Interviewer: What is the target, and where does the binder sit?

Designer: It is a bacterial hemerythrin-like domain-containing protein. The binder, a nanobody, is modelled against a patch of its helices.

Interviewer: The target sequence is: MKYELTKDLETGNTLIDSEHRELFRMVNNLQEACAKGQGRSQVETAAGFLVNYVKKHFRDEQNLQTSVSYPGYPAHRSFHENYISQISAAADTILVSNADIASLAELNRLIGILIAHIRTEDKKLAAYIVSYKKQK

The starting nanobody is: QVQLVESGGGMVQPGGSLRLSCAASGFIFGIYNMSWVRRAPGKGPEWVSDINWDGSSTYYADSVKGRFTISRDNAKNTLYLQMNSLKPEDTALYYCVKLEGPNRPFGGSWGQGTQVTVSS

Predicted starting complex, target first:
Amino acid sequence: MKYELTKDLETGNTLIDSEHRELFRMVNNLQEACAKGQGRSQVETAAGFLVNYVKKHFRDEQNLQTSVSYPGYPAHRSFHENYISQISAAADTILVSNADIASLAELNRLIGILIAHIRTEDKKLAAYIVSYKKQK
Amino acid sequence: QVQLVESGGGMVQPGGSLRLSCAASGFIFGIYNMSWVRRAPGKGPEWVSDINWDGSSTYYADSVKGRFTISRDNAKNTLYLQMNSLKPEDTALYYCVKLEGPNRPFGGSWGQGTQVTVSS
């Protein structure tokens, strides 16, 4: 499966937009590696890198949200905290199960949730940032 | 299975130094915050130090600040505690603790502990 980043997801924040591009690249590469049956060590390493990059992205996004007093920040933080817990556990399951079909399916489910969150919430955040700048 | 194996404890005179190690396996070490906790004879557990997943932030109990240094080597799946200027009150069983992800309350996995004894 290939996830595509569309223009309507651009927030205007250089850091956040570059992180979205990198996340989509990482997710697509990880899913391609799984589909091609690449070695378990490669899949495990890629999953760990994805988890850590998600943490970085959520932190940077939350800093942006607090810097503009984004009203949706509490709900975003709650989602981010719960998602990090779930994606971390899924990555551990890939390690201990030796990347079996069930562990890969759970990881893919969580990747879909991440992408949907980015697509829906980034539109809301981007619209808010435009409105915020006009009021300054 | 999560495994945490502490080592490097022993007997040392006051003012001495020890370096504790914790070998981790059964989980992806580099995505979790880690902790050292100690239990002195007849006392409950006392938090000593925390380190975040990439090693960029470290935190210490007031009783050990300036004397102890927490560090990690994610390539070797190992957590460390450098203990300098040891005092008799540092005598305790020292545990390596895997903290749950950032969204979970404390309740992580503990190692078996390594004994540190500071006496003349």

How are candidates judged, and what holds the starting one in place?

Designer: Every structure and outcome here comes from computation, with no laboratory measurement behind it. Numbering runs sequentially along each chain, without an antibody scheme. In the binder's CDR1 loop, I28 lies against target E44, A91, D92 and L95, and I31 against target G48, V51, N52 and S88. Binder Y32 hydrogen-bonds to target D92.

Interviewer: Take the binder swaps in turn. Is predicted binding lost with W53Y, in CDR2?

Designer: No, it improves, and this becomes the working design. Tryptophan touches target N52, while tyrosine touches both N52 and K55. The smaller ring with its hydroxyl may suit this polar spot better.

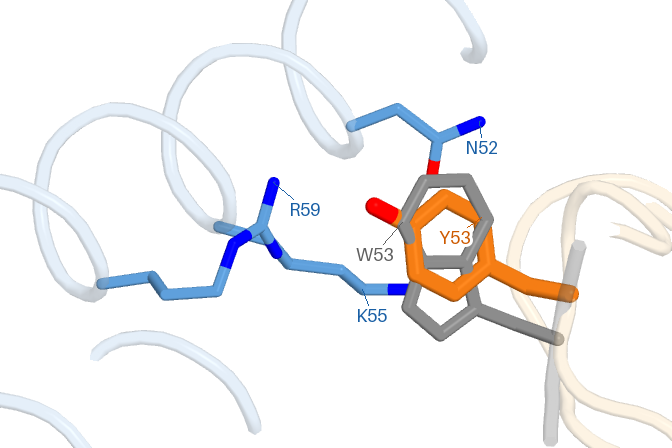
W53Y, with the old side chain gray, the new one orange, and target N52, K55 and R59 blue. Throughout, dashed lines are the polar contacts of just the one model drawn; the discussion ignores those that don't recur across predictions.

Interviewer: Can G26R/I28Y, both in CDR1, out-bind the working design?

Designer: No, it is predicted to fall far short, with no reliable placement on the target. G26 only grazes target V96, but I28 is closely surrounded, and a tyrosine may be too bulky there. Either swap could be responsible.

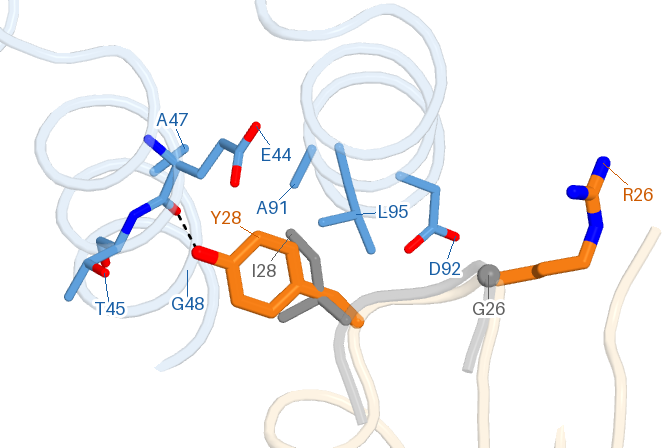
G26R/I28Y, with target residues including E44, A91, D92 and L95.

Interviewer: Does I31M/Y53F, spanning CDR1 and CDR2, strengthen binding?

Designer: No, predicted binding gets much weaker, and the pose is uncertain. Methionine replaces the branched side chain resting on target G48, V51 and S88, while phenylalanine removes a hydroxyl near target N52 and K55. Their effects can't be separated.

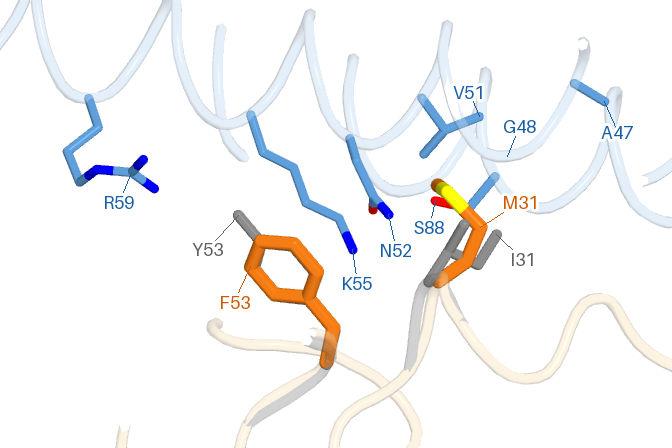
I31M/Y53F laid onto the earlier pose, with target G48, V51, N52, K55 and S88.

Interviewer: Compare the CDR1 candidate F29H/I31D with the working design. Which binds more tightly?

Designer: The working design, by prediction. The candidate sits differently, and neither new residue keeps a steady contact. F29 only brushes target E44 to begin with, so I suspect the charge placed in I31's largely nonpolar seat.

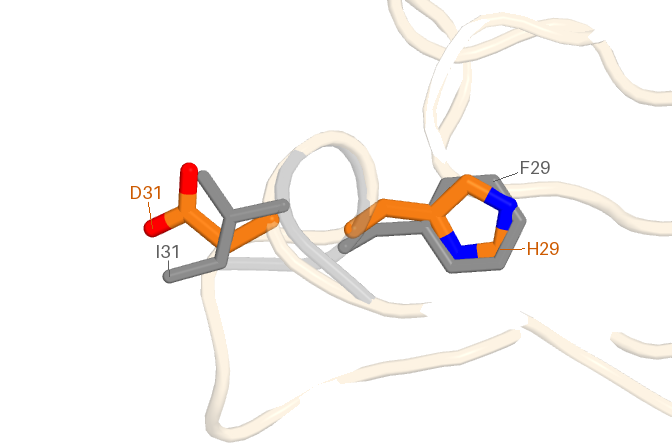
F29H/I31D, with the old binder laid onto the candidate's pose.

Interviewer: Is binding lost with G30W, also in CDR1?

Designer: No, it's predicted to be preserved, but without a gain the swap isn't kept. Glycine's backbone hydrogen bond to target N52 gives way to tryptophan packing against target T45, G48 and F49, perhaps an even trade.

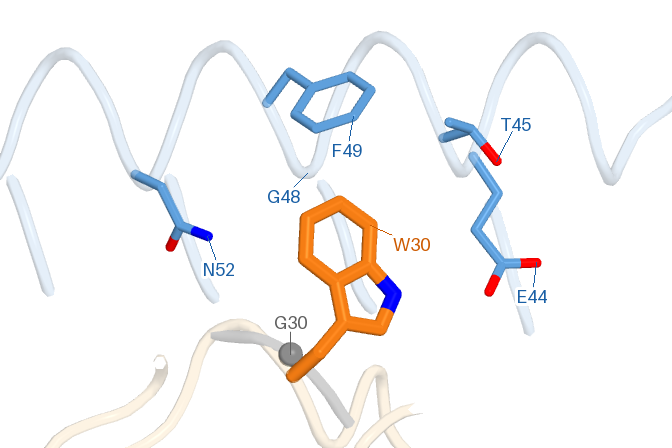
G30W, with target T45, G48, F49 and N52.

Interviewer: Can I28P/I31N out-bind the working design?

Designer: No, its computed binding falls far short. The pose changes and both positions lose their hold. Proline lacks a backbone NH and constrains the loop, and asparagine is polar, so either might undo the isoleucines' fit.

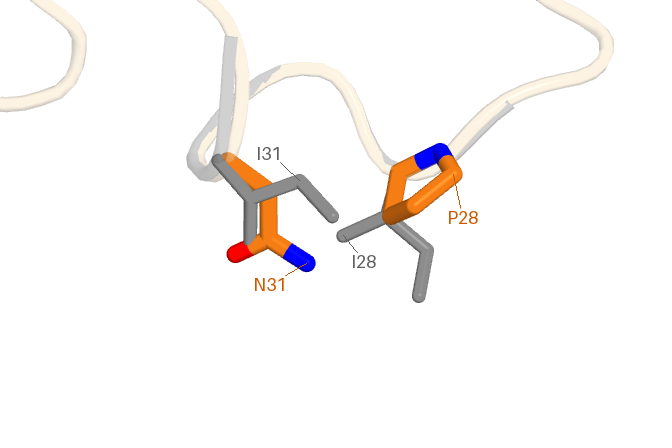
I28P/I31N, with the old binder laid onto the candidate's pose.

Interviewer: Does I28M/Y32E strengthen binding?

Designer: No, it is expected to be far weaker, and no dependable pose emerges. Both original residues touch target D92. Glutamate could repel that aspartate, and flexible methionine may fit less snugly than isoleucine.

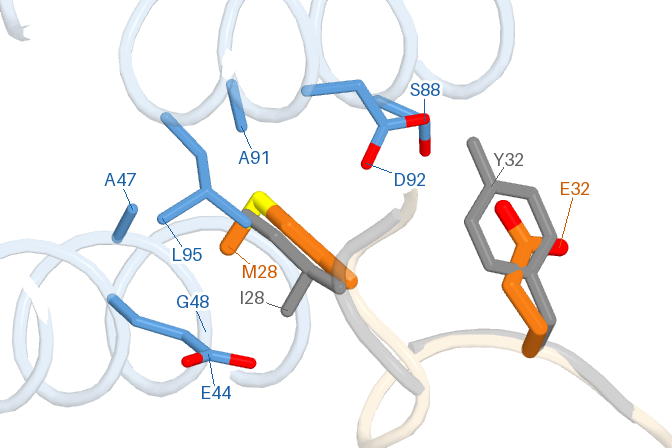
I28M/Y32E laid onto the earlier pose, with target E44, S88, A91, D92 and L95.

Interviewer: Which binds more tightly, G26A/I28V or the working design?

Designer: Neither; the predictions look equivalent, so the working design stays. Valine loses target E44 but keeps A91, L95 and the backbone hydrogen bond to D92. Alanine just skims target L95 and V96. A smaller branched hydrophobic residue seems acceptable at binder position 28.

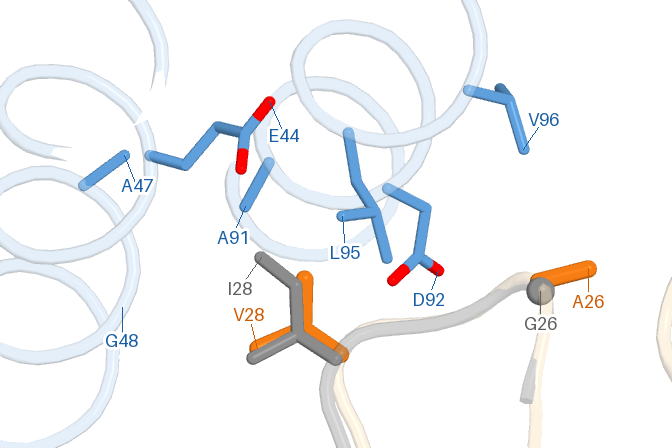
G26A/I28V, with target E44, A91, D92, L95 and V96.

Interviewer: Is binding lost with G30Q/N103T, in CDR1 and CDR3?

Designer: No, predicted binding rises, and both swaps enter the working design. Glutamine keeps the backbone hydrogen bond to target N52 and adds packing against G48, whereas tryptophan gives up that bond. Binder position 103 has no lasting contact before or after. That suggests glutamine helps, though nothing isolates it.

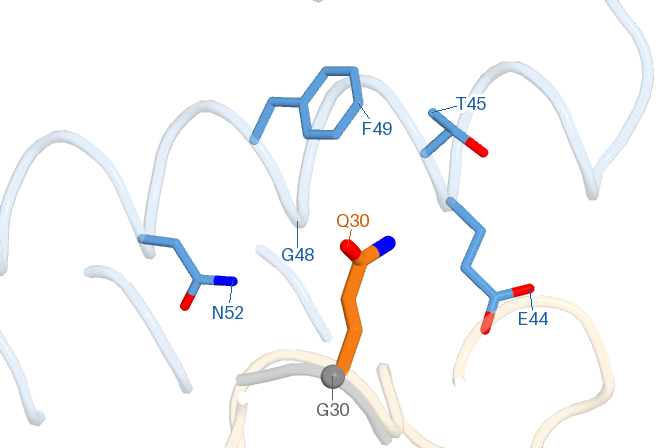
G30Q, with target T45, G48, F49 and N52.

Interviewer: Can the CDR1 pair F27Y/Q30H out-bind that design?

Designer: No, it falls far short in the prediction and can't be placed with confidence. Histidine may disturb Q30's contacts with target G48 and N52. The added hydroxyl might also fit poorly where F27 brushes target E44, D92 and L95.

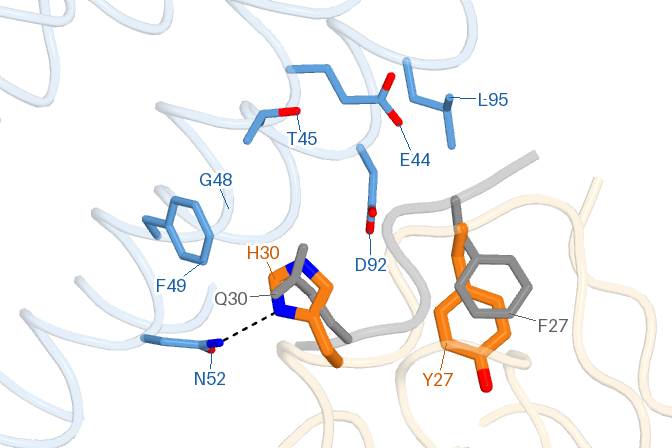
F27Y/Q30H, with target E44, G48, N52, D92 and L95.

Interviewer: Does Y32N alone strengthen binding?

Designer: No, modelled binding gets much weaker, with no trustworthy pose. Tyrosine both leans on target D92 and hydrogen-bonds to it. Asparagine can form hydrogen bonds too, but probably lacks the reach and ring surface to do both jobs.

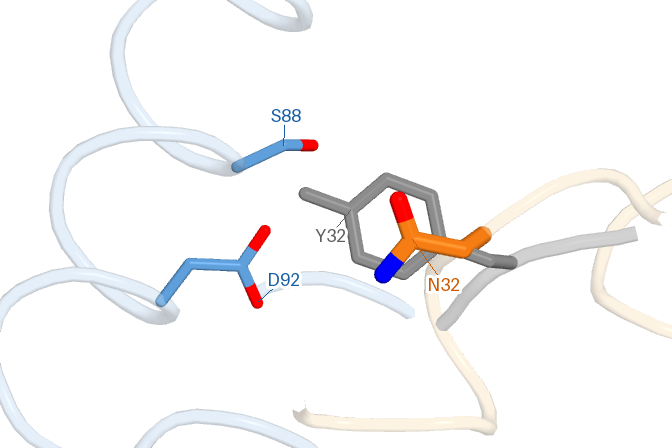
Y32N, with target S88 and D92.

Interviewer: Compare Y32H/P105R, in CDR1 and CDR3, with the working design. Which binds more tightly?

Designer: The candidate, by a large predicted margin, so it becomes the working design. Histidine retains the packing and hydrogen bond with target D92. Arginine forms a salt bridge to target E81, where proline has no stable contact.

More of CDR3 engages too: K98 forms a salt bridge with target D92, E100 makes a backbone hydrogen bond to target S85, and P102 meets target E81. Binder Q30's packing against target G48 goes, as does binder N77's hydrogen bond to target E44. Removing proline may let the loop settle, but the gain belongs to the pair.

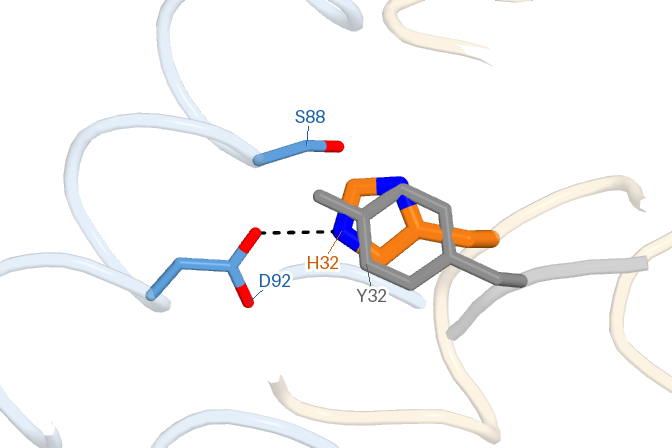
Y32H, with target S88 and D92.

Interviewer: Is binding lost with G26D/F106V, in those same loops?

Designer: Yes, predicted binding declines, so neither is kept. Aspartate gains a salt bridge to target R40, and those Q30 and N77 contacts return. But valine loses F106's packing against target E81, N82 and S85, and binder E100, P102 and R105 each lose a contact. The CDR3 losses seem to outweigh the gains.

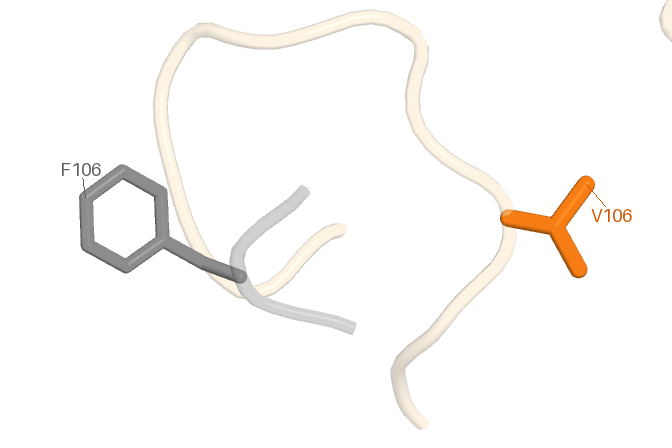
F106V, with the old binder laid onto the candidate's pose.

Interviewer: Can I28Y/E100K out-bind the working design?

Designer: No, it is predicted to fall far short, without a convincing pose. Tyrosine may again crowd I28's seat. Lysine reverses the charge of a CDR3 residue that bonds to target S85, which could unsettle a loop already carrying K98 and R105.

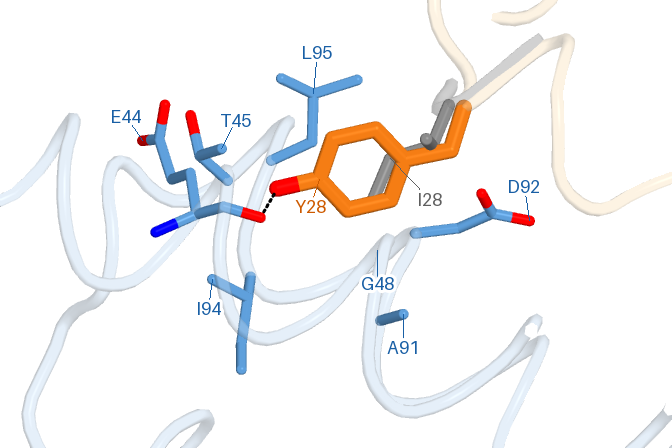
I28Y, with target E44, A91, D92 and L95.

Interviewer: Does L99Q/R105D, within CDR3, strengthen binding?

Designer: No, computed binding gets far weaker. Position 99 has no steady contact either way. Aspartate loses the salt bridge to target E81 and may repel it. Binder K98, E100 and P102 also lose contacts, although I31 picks up target N52.

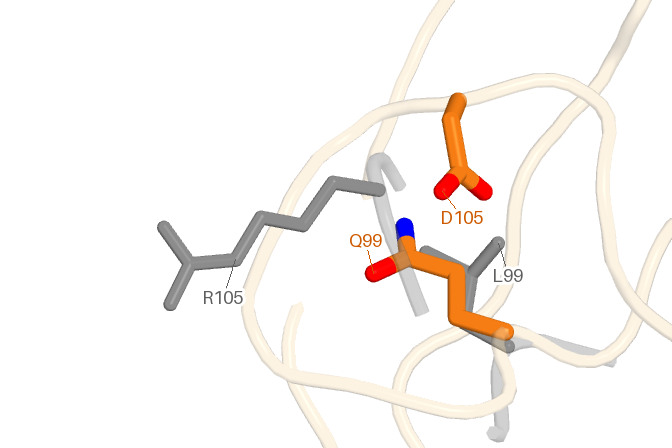
L99Q/R105D, with the old binder laid onto the candidate's pose.

Interviewer: Between I28S/I31S and the working design, which binds more tightly?

Designer: The working design, by a wide computed margin, and the candidate's placement is uncertain. Small polar serines probably can't replace the isoleucines' hydrophobic packing around target L95 and V51.

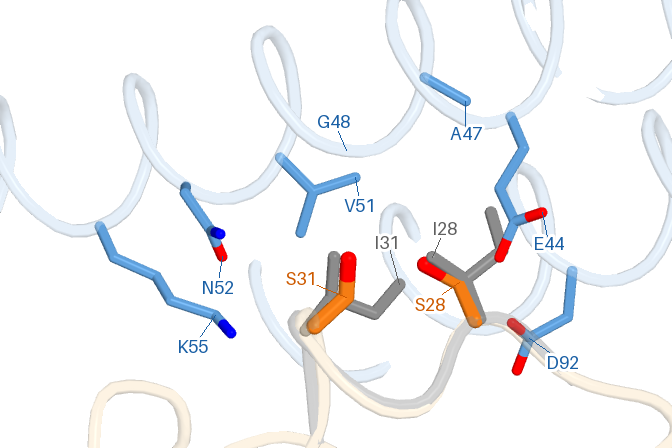
I28S/I31S laid onto the earlier pose, with target E44, G48, V51, K55 and D92.

Interviewer: Is binding lost with G26A/Y53F?

Designer: Yes, predicted binding drops sharply. The local contacts don't explain it: phenylalanine still meets target N52 and K55, and alanine grazes L95 and V96. Elsewhere, binder I28, E100 and P102 lose contacts while I31 gains one. Since G26A is tolerated alongside I28V, I suspect the missing hydroxyl, but that comparison involves an earlier working design.

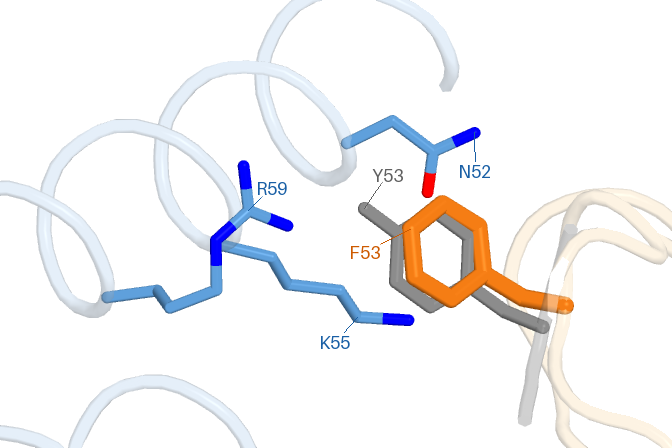
Y53F, with target N52, K55 and R59.

Interviewer: Can F27S/F106N out-bind the working design?

Designer: No, the prediction puts it far behind. F27 now rests against target D92, which serine only brushes. Asparagine loses F106's contacts, binder P102 leaves target I84, and R105's salt bridge goes. Either ring may help support its loop against the helices.

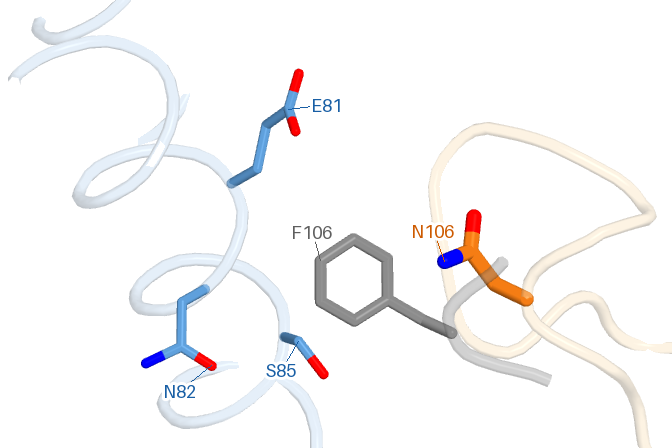
F106N, with target E81, N82 and S85.

Interviewer: Which design comes out best overall?

Designer: The one carrying G30Q/Y32H/W53Y/N103T/P105R. It is predicted to bind far better than the start, with a confidently modelled interface. Its sequence is: QVQLVESGGGMVQPGGSLRLSCAASGFIFQIHNMSWVRRAPGKGPEWVSDINYDGSSTYYADSVKGRFTISRDNAKNTLYLQMNSLKPEDTALYYCVKLEGPTRRFGGSWGQGTQVTVSS

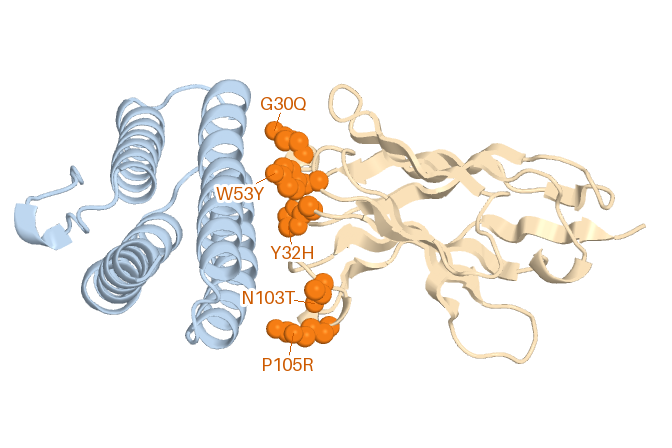
The final complex, with the target pale blue, the binder pale orange, and side chains that differ from the start as orange spheres.

Interviewer: So what does this target want from a binder?

Designer: The predictions favor branched hydrophobic side chains at binder positions 28 and 31: isoleucine at both, with valine apparently tolerated at 28. They favor a hydrogen-bonding ring at 32, histidine or tyrosine, against target D92, with F27 alongside. Glutamine at 30 keeps the backbone bond to target N52, and tyrosine at 53 suits target N52 and K55.

In CDR3, they favor positive K98 and R105 facing target D92 and E81, with E100's backbone bond, P102 and the F106 ring lying along the same helical stretch.

They disfavor tyrosine or proline at 28, small polar residues at 28 or 31, asparagine or glutamate at 32, charge reversals at 100 or 105, and giving up the hydroxyl at 53 or the ring at 106. Apart from Y32N, those cautions rest on paired swaps, so each position's share is an inference.